# Fitting a minibinder to a MobV relaxase

A protein surface built from strands and helices poses a mixed chemical problem. Polar groups that lose their water need new hydrogen-bond partners, nonpolar side chains need a complementary shape, and a binder must supply both while keeping its own fold. Here the surface belongs to a MobV family relaxase from Enterobacteriaceae, possibly a single domain of it, and the binder has 73 residues.

Target sequence: MYAICRVGKIKSQSQLSQAQSHNLRQRETFNADPLKTSNNEILYGSPFVRDDVNKRLEESGVKIRKDSVLCAEMILTASPEFFNTDNSFKEWKNENLNFLKNKYGENLINVIIHNDEKTPHLHAIITPIISDKNNNRLSMKEFYQ

Starting binder: MPKAEVVKAILELQADGGSLEDFSPEEIEEAYESVRPIKETDDYTVYLQESEDGVDVVVSGGPTVFKPLLKLF

Predicted complex (target, then binder):
């Protein structure tokens, strides 16, 4: 059995809008089964992912450079054997969601579960804001060092 | 560490759950060589795989390997 985490970089407002559209299935997705799309759901946050990210960035007071990474996108899945029972699926979903909430706090913007692919996938959008007692910084490199 | 579990993880990332039977021995060996474990224990193995937009962290092992995966983040 295996578990997978992919961490991707969202570097622009255009990439953020594309991630929002893809994660909400607002556009056709090549790998998605349209008959299963109704099983996708928002586990945390709102459908307005780009607006929620921009609100967090504004409220934190961070400086945004041309080369800044605006968000991390974390994709969590596992081998098909994990999802053979309702209990193992529920444990995986709840443990991952609780981890994301506890680890990232205010930096956790959105979590969507996709059930319309071969295995369940969690998609999380996270702002890489580091809060020191004196200031806030936007830094993907420092956030995941 | 079981090479077949690592290759299965790679093929599922690349081929969206393809079977090892769909690939030649040369393709399987090439996929295995592209993956380098960064941590090995008796219970699980951690490795990195580069993707187009990021890095995949893969943990292979027993039925609860998602728990040690989460501890990496």
């Amino acid at each position: 059995m295996y578990a997978i985490c992919r961490v991707g970089k969202i570097k622009s407002q255009s990439q953020l809008s594309q991630a929002q559209s893809h994660n909400l299935r607002q556009r056709e997705t090549f790998n998605a089964d349209p008959l299963k799309t109704s099983n996708n759901e928002i586990l945390y946050g709102s459908p307005f992912v780009r607006d929620d990210v921009n609100k967090r960035l504004e409220e934190s007071g961070v400086k945004i450079r041309k080369d800044s990474v605006l968000c991390a996108e974390m994709i969590l899945t596992a081998s098909p054997e994990f999802f053979n029972t309702d209990n193992s699926f529920k444990e995986w979903k709840n443990e991952n969601l609780n981890f994301l909430k506890n680890k990232y706090g205010e930096n956790l913007i959105n979590v969507i579960i996709h059930n319309d692919e071969k295995t369940p996938h969690l998609h999380a959008i996270i702002t890489p804001i580091i809060s020191d007692k004196n200031n806030n910084r936007l830094s993907m490199k420092e956030f995941y060092q | 560490m079981p090479k077949a579990e690592v290759v299965k993880a790679i093929l599922e990332l690349q081929a969206d759950g393809g079977s090892l039977e769909d690939f030649s021995p040369e393709e399987i060996e090439e996929a295995y060589e592209s993956v380098r474990p960064i941590k090995e224990t008796d219970d699980y193995t951690v490795y990195l795989q580069e993707s187009e937009d990021g890095v995949d962290v893969v943990v292979s092992g027993g039925p609860t390997v998602f728990k040690p995966l989460l501890k990496l983040f």

All structures and binding outcomes here are predictions from modeled complexes, not measurements. Each candidate is made from the template, the best design so far, and compared with it. Mutated residues always belong to the binder.

## 1. Val59 to Ser

Val59 lies in the binder's third strand, with unknown contacts because the starting design has no reliable placement on the target. Predicted affinity decreases following the mutation. The candidate is no more clearly placed, so contacts cannot explain why.

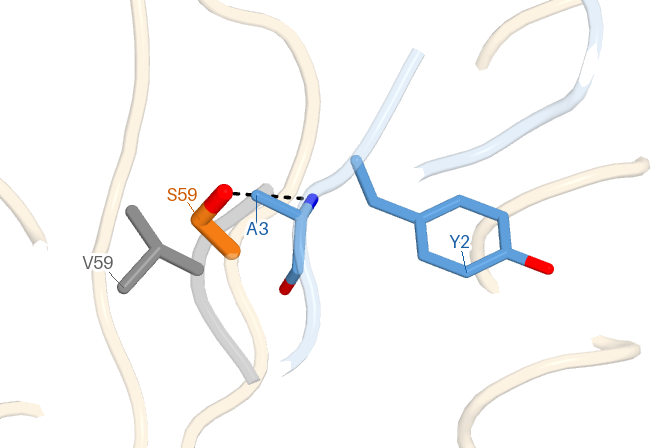
Val59 to Ser, with the old side chain gray, the new one orange, and target Tyr2 and Ala3 blue. In every panel, a dashed line is a polar contact in that particular model; the text goes by what most predictions agree on, which may be fewer bonds.

## 2. Gly61 to Gln, Pro63 to Leu

When you put these two loop mutations into the starting design, modeled affinity falls. Placement stays uncertain, though replacing flexible glycine and rigid proline could plausibly reshape the loop.

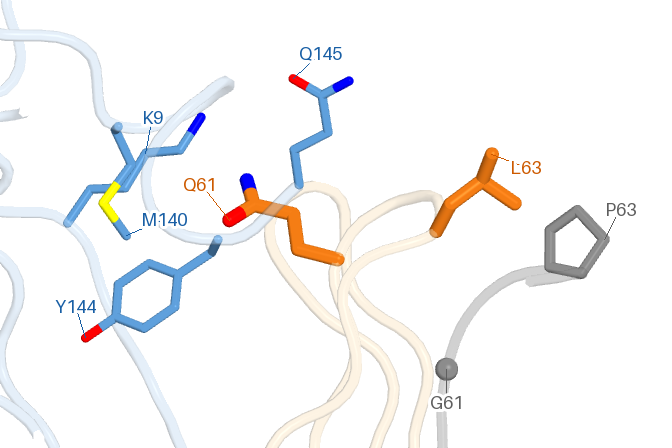
Gly61 to Gln and Pro63 to Leu, with target Lys9, Met140, Tyr144 and Gln145.

## 3. Leu69 to Phe

This mutation puts an aromatic ring in the binder's third helix. The candidate's computed affinity seems lower than the template's. Neither complex is dependable enough to suggest a cause.

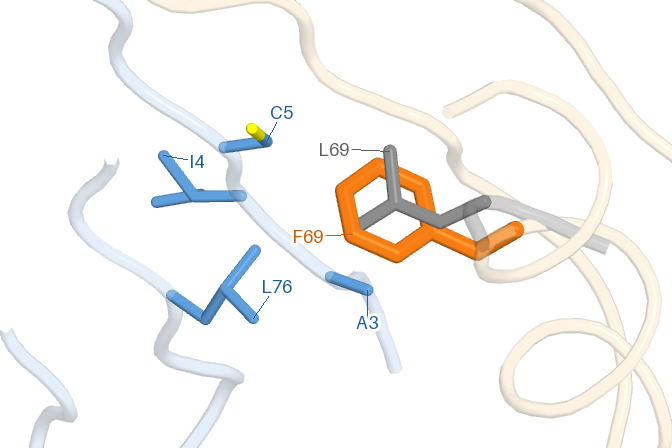
Leu69 to Phe, with target Ala3, Ile4, Cys5 and Leu76.

## 4. Glu12 to Pro, Asp16 to Tyr, Asp53 to Glu, Gly61 to Asn

Glu12 is in the first helix, and the others are in loops. Together the mutations appear to impair predicted binding. Proline may disturb the helix, but its effect is not isolated and the complex remains unresolved.

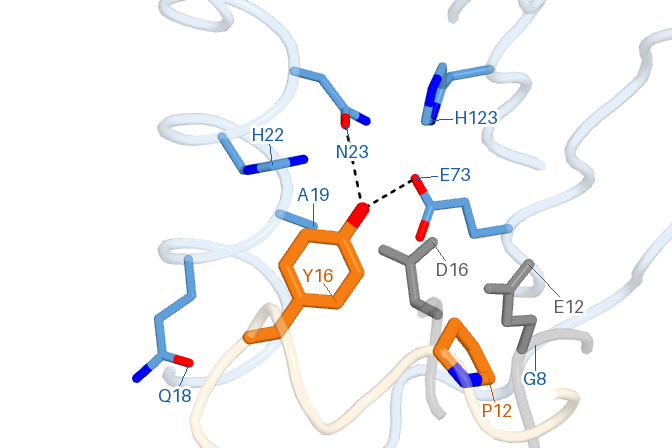
Glu12 to Pro and Asp16 to Tyr, with target residues including Gln18, His22 and Asn23.

## 5. Gly18 to Asp, Gly62 to Tyr

Two loop glycines acquire side chains. Predicted affinity increases, and this candidate becomes the template.

The binder now has a credible placement, yet Asp18 makes no lasting contact and Tyr62 only grazes target Met1. Direct contacts do not account for the gain.

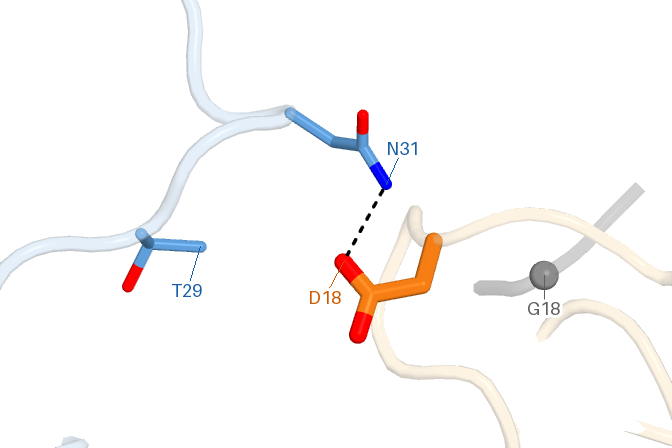
Gly18 to Asp, with target Thr29 and Asn31.

## 6. Gly54 to Ala

Gly54, in the third strand, brushes target Val7 and Gly8. When you put alanine here, expected affinity rises, and the mutation is kept.

Ala54 rests against target Arg6, although binder Met1 leaves target Tyr2 and binder Leu70 leaves target Leu76. The methyl group probably adds packing and may steady the strand.

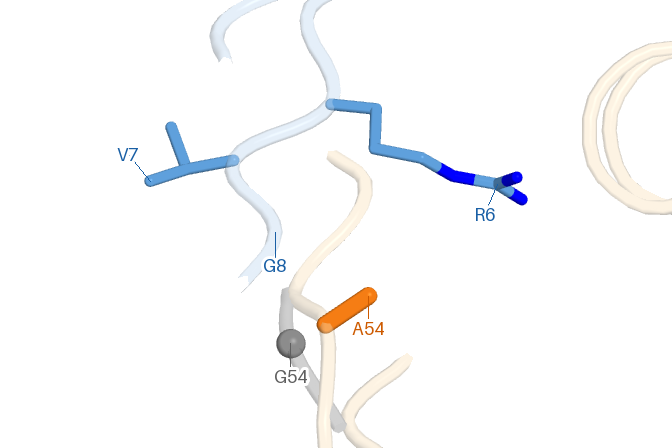
Gly54 to Ala, with target Arg6, Val7 and Gly8.

## 7. Leu13 to Pro, Glu52 to Asp, Val55 to Leu, Leu70 to Ile

Leu13, in the first helix, meets target Arg6 through packing and a backbone hydrogen bond. Loop residue Glu52 and strand residue Val55 hydrogen-bond to target Lys9 and Val7, respectively, while Leu70 in the third helix contacts target Glu95 and Phe99. The candidate's predicted affinity is far lower.

The bonds to Lys9 and Val7 survive, but Pro13 only skims the target, Ile70 loses Glu95, and binder Ala54 and Val58 lose their packing. Helix distortion by proline is one plausible contributor.

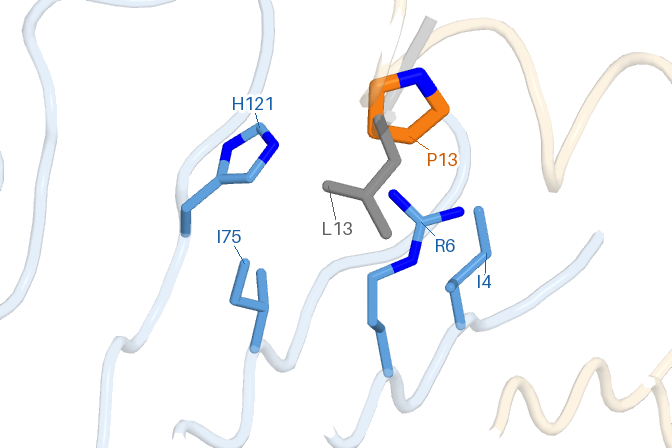
Leu13 to Pro, with target Ile4, Arg6, Ile75 and His121.

## 8. Gln14 to Asp, Asp16 to Ser, Val58 to Trp, Phe73 to Ile

Helical Gln14 lies against target Arg6, loop residue Asp16 hydrogen-bonds to target His22 and Asn31, and strand residue Val58 meets target Ile4. Terminal Phe73 covers target Cys5 and Phe99, with a backbone hydrogen bond to Lys103. The mutations appear to impair modeled binding severely.

Asp14 gains a salt bridge to Arg6 and Trp58 still meets Ile4, but Ser16 and Ile73 disengage. Those losses may outweigh the gains.

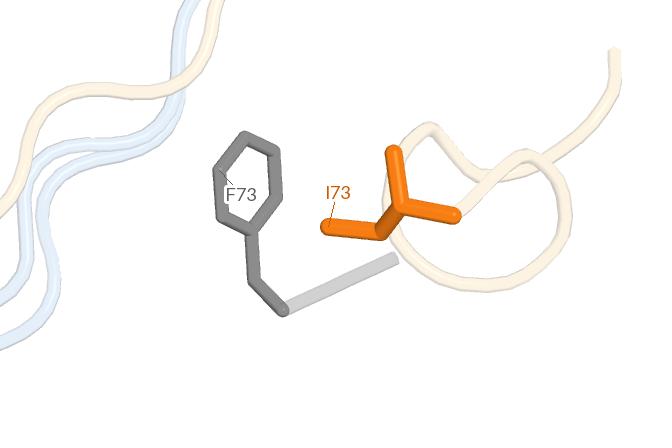
Phe73 to Ile, with no target residue close enough to draw.

## 9. Gly17 to Asn, Val58 to Thr, Pro63 to Ile

Val58 packs against target Ile4. In the loops, Gly17 grazes target Asn31 and Pro63 rests on target Met1. Computed affinity decreases sharply following these mutations.

The binder no longer has a reliable placement. A more polar strand or a less constrained loop could be responsible.

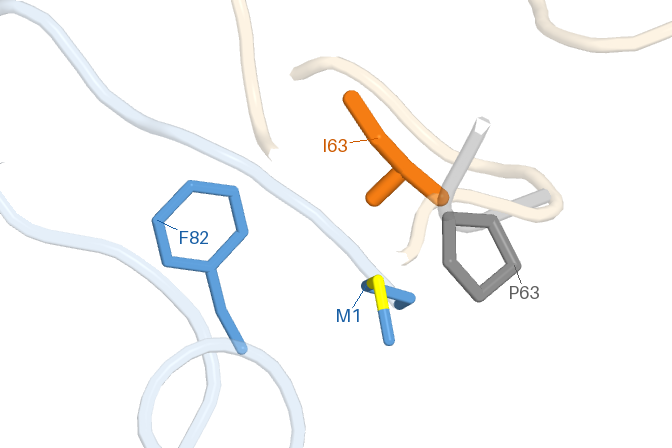
Pro63 to Ile, with target Met1 and Phe82.

## 10. Phe66 to Trp

Phe66, in the third helix, contacts target Phe82. When you substitute tryptophan, predicted affinity rises, giving a new template.

Trp66 keeps Phe82 and also reaches target Glu91, Trp92 and Glu95, while binder Val65, Leu69 and Leu70 gain packing. The larger ring likely spans this helical surface more fully and seats its own helix better.

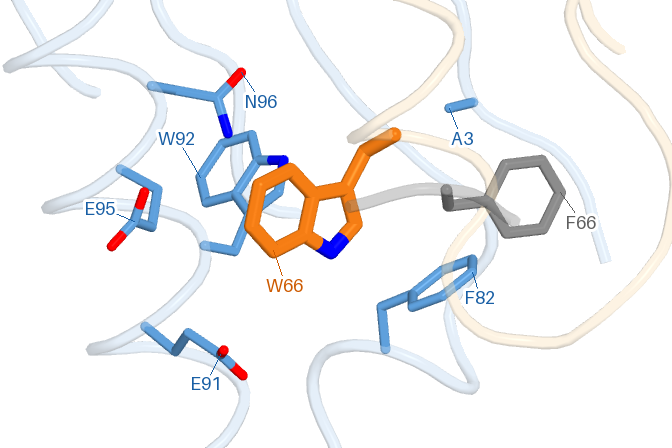
Phe66 to Trp, with target residues including Phe82, Glu91, Trp92 and Glu95.

## 11. Ala9 to Gly

Ala9, in the first helix, sits against target Tyr2. The candidate's modeled affinity seems about the same, and the template keeps alanine. Gly9 only brushes target Tyr2 and Ile4, suggesting that this methyl group contributes little.

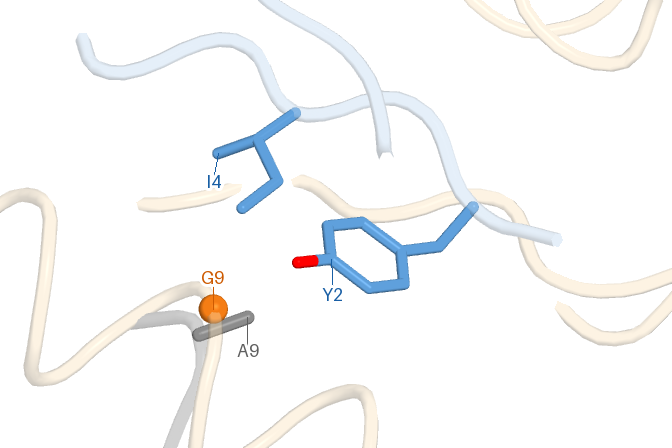
Ala9 to Gly, with target Tyr2 and Ile4.

## 12. Asp18 to Gly, Glu21 to Asp, Tyr62 to Gly

Of these loop residues, only Tyr62 reaches the target, lightly at Met1. The mutations appear to improve predicted binding, and all are carried forward.

Gly62 skims target Met1 and Phe82 and the others remain unengaged, so contacts explain little. Both mutations from candidate 5 are now undone, a reminder to revisit early choices as a design changes.

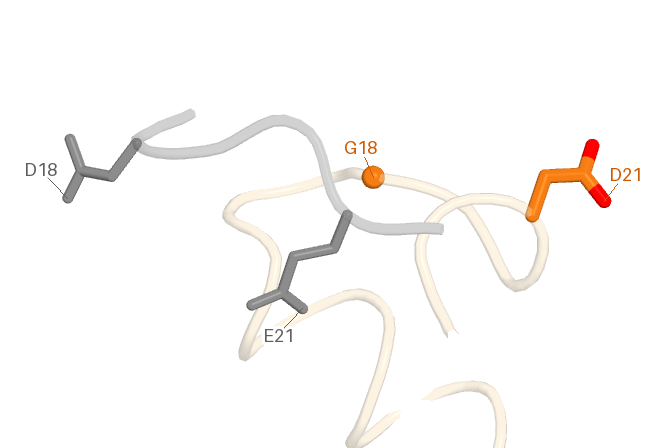
Asp18 to Gly and Glu21 to Asp, with no target residue near enough to show.

## 13. Gly62 to Ile

Gly62 lightly touches target Met1 and Phe82. Expected affinity decreases greatly with isoleucine here.

Ile62 merely grazes Met1, and binder Ala9, Leu13 and Asp16 lose their respective contacts with target Tyr2, Arg6 and His22. Since tyrosine was accommodated earlier, size alone is an unlikely cause. Branching next to the backbone may strain the loop and shift the binder.

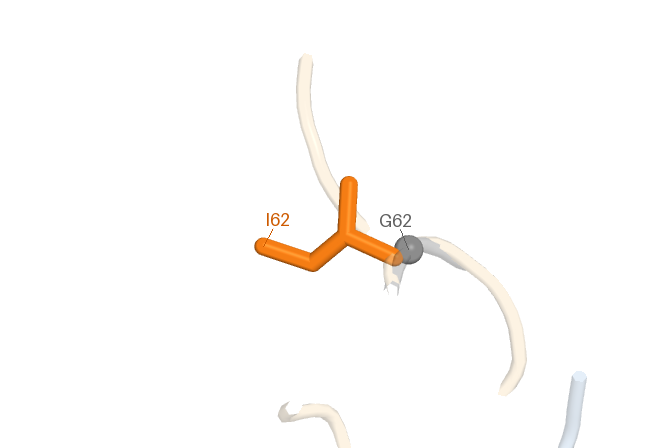
Gly62 to Ile, with no target residue within drawing range.

## 14. Val55 to Lys, Thr64 to Val, Leu70 to Ile, Phe73 to Trp

Val55 pairs with the backbone of target Val7, and loop residue Thr64 brushes target Phe82. Leu70 contacts target Leu76, Asn96 and Phe99, while Phe73 contacts target Cys5, Val7, Met74 and Phe99. When you make all four mutations, computed affinity falls steeply.

Lys55 preserves the pairing, but Val64 disengages, Ile70 retains only Phe99, and Trp73 loses Met74 and Phe99. A poorer fit to this largely nonpolar patch probably contributes.

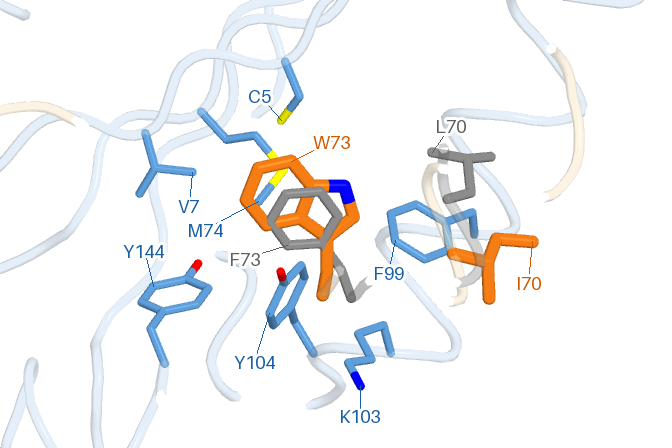
Leu70 to Ile and Phe73 to Trp, with target residues including Cys5, Val7, Met74 and Phe99.

## 15. Ser60 to Ala

Ser60, in the third strand, has glancing contact with target Met1 and Tyr2. Predicted affinity seems essentially unchanged, so the template stands. Ala60 makes the same light contacts and binder Met1 regains target Tyr2. The hydroxyl is apparently dispensable.

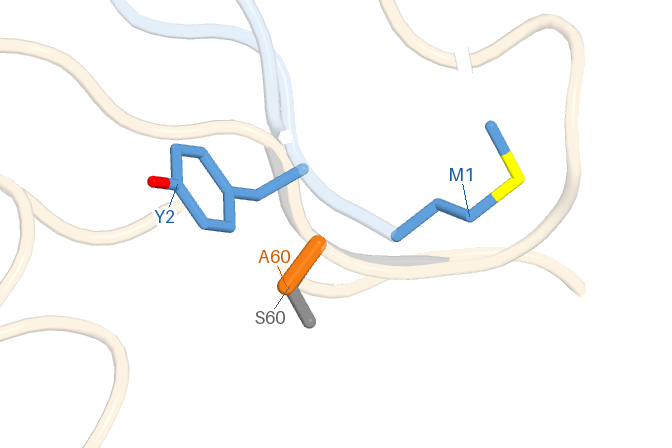
Ser60 to Ala, with target Met1 and Tyr2.

## 16. Asp16 to Gln, Leu70 to Ile, Phe73 to Lys

Asp16 hydrogen-bonds to target His22, while Leu70 and Phe73 cover the patch around target Phe99. The mutations appear to weaken modeled binding greatly.

No dependable complex remains. The cost of burying lysine's charge against nonpolar residues is a likely factor, though the other mutations may share the blame.

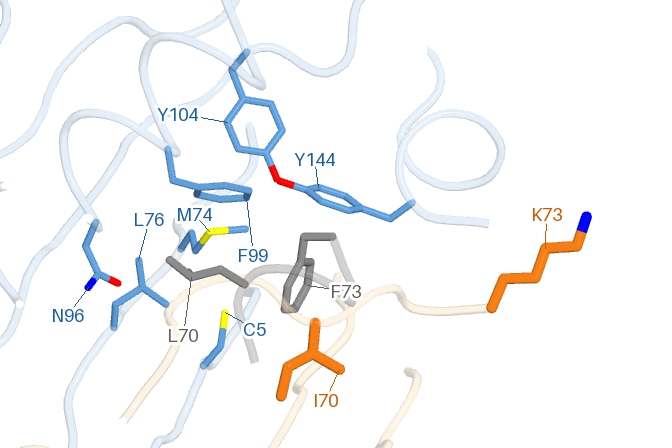
Leu70 to Ile and Phe73 to Lys, with target residues including Met74, Leu76 and Phe99.

## 17. Asp16 to His, Gln49 to Leu, Ser60 to Ala, Pro68 to Val

Asp16 bonds to target His22, and Ser60 skims target Met1 and Tyr2. Gln49 in the second strand and Pro68 in the third helix make no persistent contact. Predicted affinity increases following these mutations, and all four enter the template.

His16 only grazes His22, and Leu49 and Val68 stay unengaged. New packing appears elsewhere, with binder Met1, Ile10 and Gln14 meeting target Tyr2, Ile4 and Arg6, respectively. The benefit may be indirect, perhaps from removing a helical proline, but no single mutation can be credited.

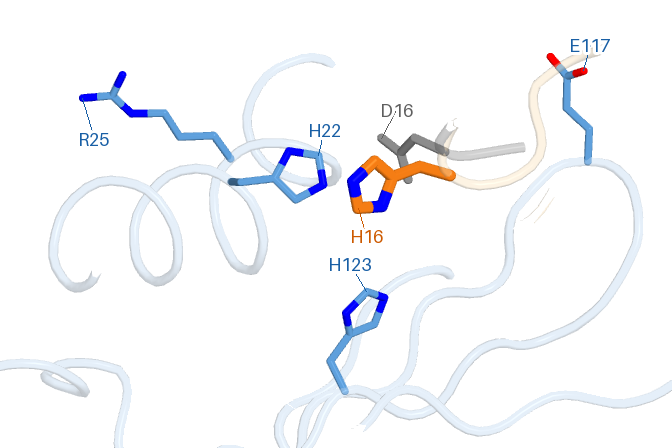
Asp16 to His, with target His22, Arg25, Glu117 and His123.

## 18. Asp53 to Gly, Val59 to Leu, Phe73 to Lys

Asp53 pairs with the backbone of target Lys9 and forms a salt bridge with Lys11. Val59 pairs with target Ala3, and Phe73's patch now includes target Tyr144. When you introduce these mutations, expected affinity falls sharply.

Both backbone pairings persist, but the salt bridge disappears and Lys73 only brushes target Lys103. Backbone pairing apparently cannot make up for the lost side-chain interactions.

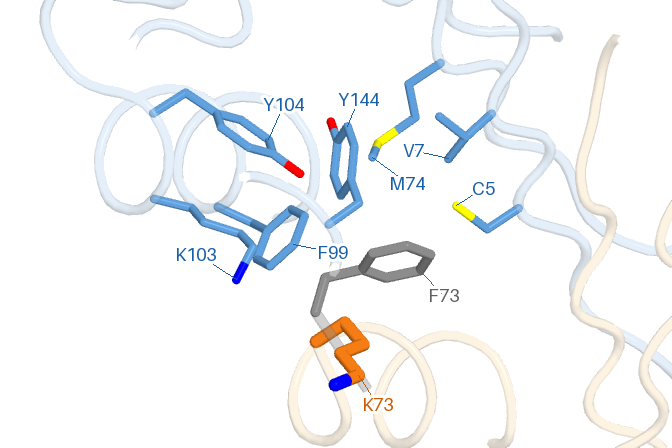
Phe73 to Lys, with target residues including Cys5, Met74, Phe99, Lys103 and Tyr144.

## What this target wants from a binder

Candidate 17 is the best design overall, with a confidently modeled interface and far better predicted binding than the start.

Final binder: MPKAEVVKAILELQAHGGSLDDFSPEEIEEAYESVRPIKETDDYTVYLLESEDAVDVVVAGGPTVWKVLLKLF

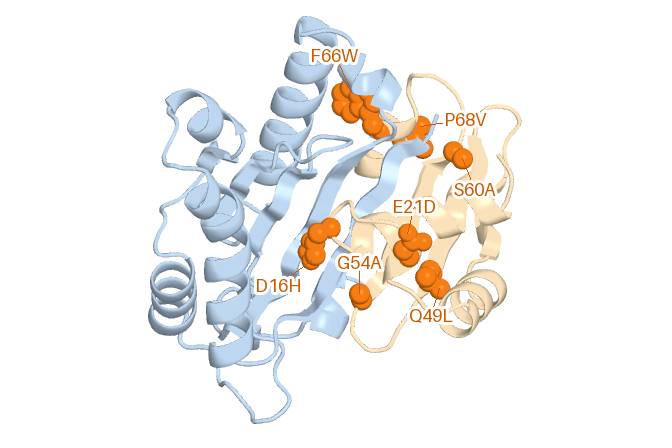
The final complex, with the target pale blue, the binder pale orange, and side chains that differ from the start as orange spheres.

The predictions favor a binder that pairs with the target's first strand. Binder residues 53, 55, 57, 59 and 61 form backbone hydrogen bonds with target Lys9, Val7, Cys5, Ala3 and Met1, respectively. Alanine is preferred to glycine at binder position 54, and nonpolar Ile10, Leu13 and Val58 cover target Ile4. Complementary charges complete the modeled interface, with binder Asp53, Asp56 and Lys67 opposite target Lys11, Arg6 and Glu91.

They also favor large hydrophobic side chains along and just beyond the binder's third helix: tryptophan at 66, leucine at 70 and phenylalanine at 73. Trp66 is supported by an isolated mutation. Every candidate replacing Leu70 or Phe73 has much weaker predicted binding, though each carries other mutations too.

In the binder, the predictions argue against isoleucine at 62 and, less directly, against proline in the first helix, isoleucine at 70 and a positive charge at 73.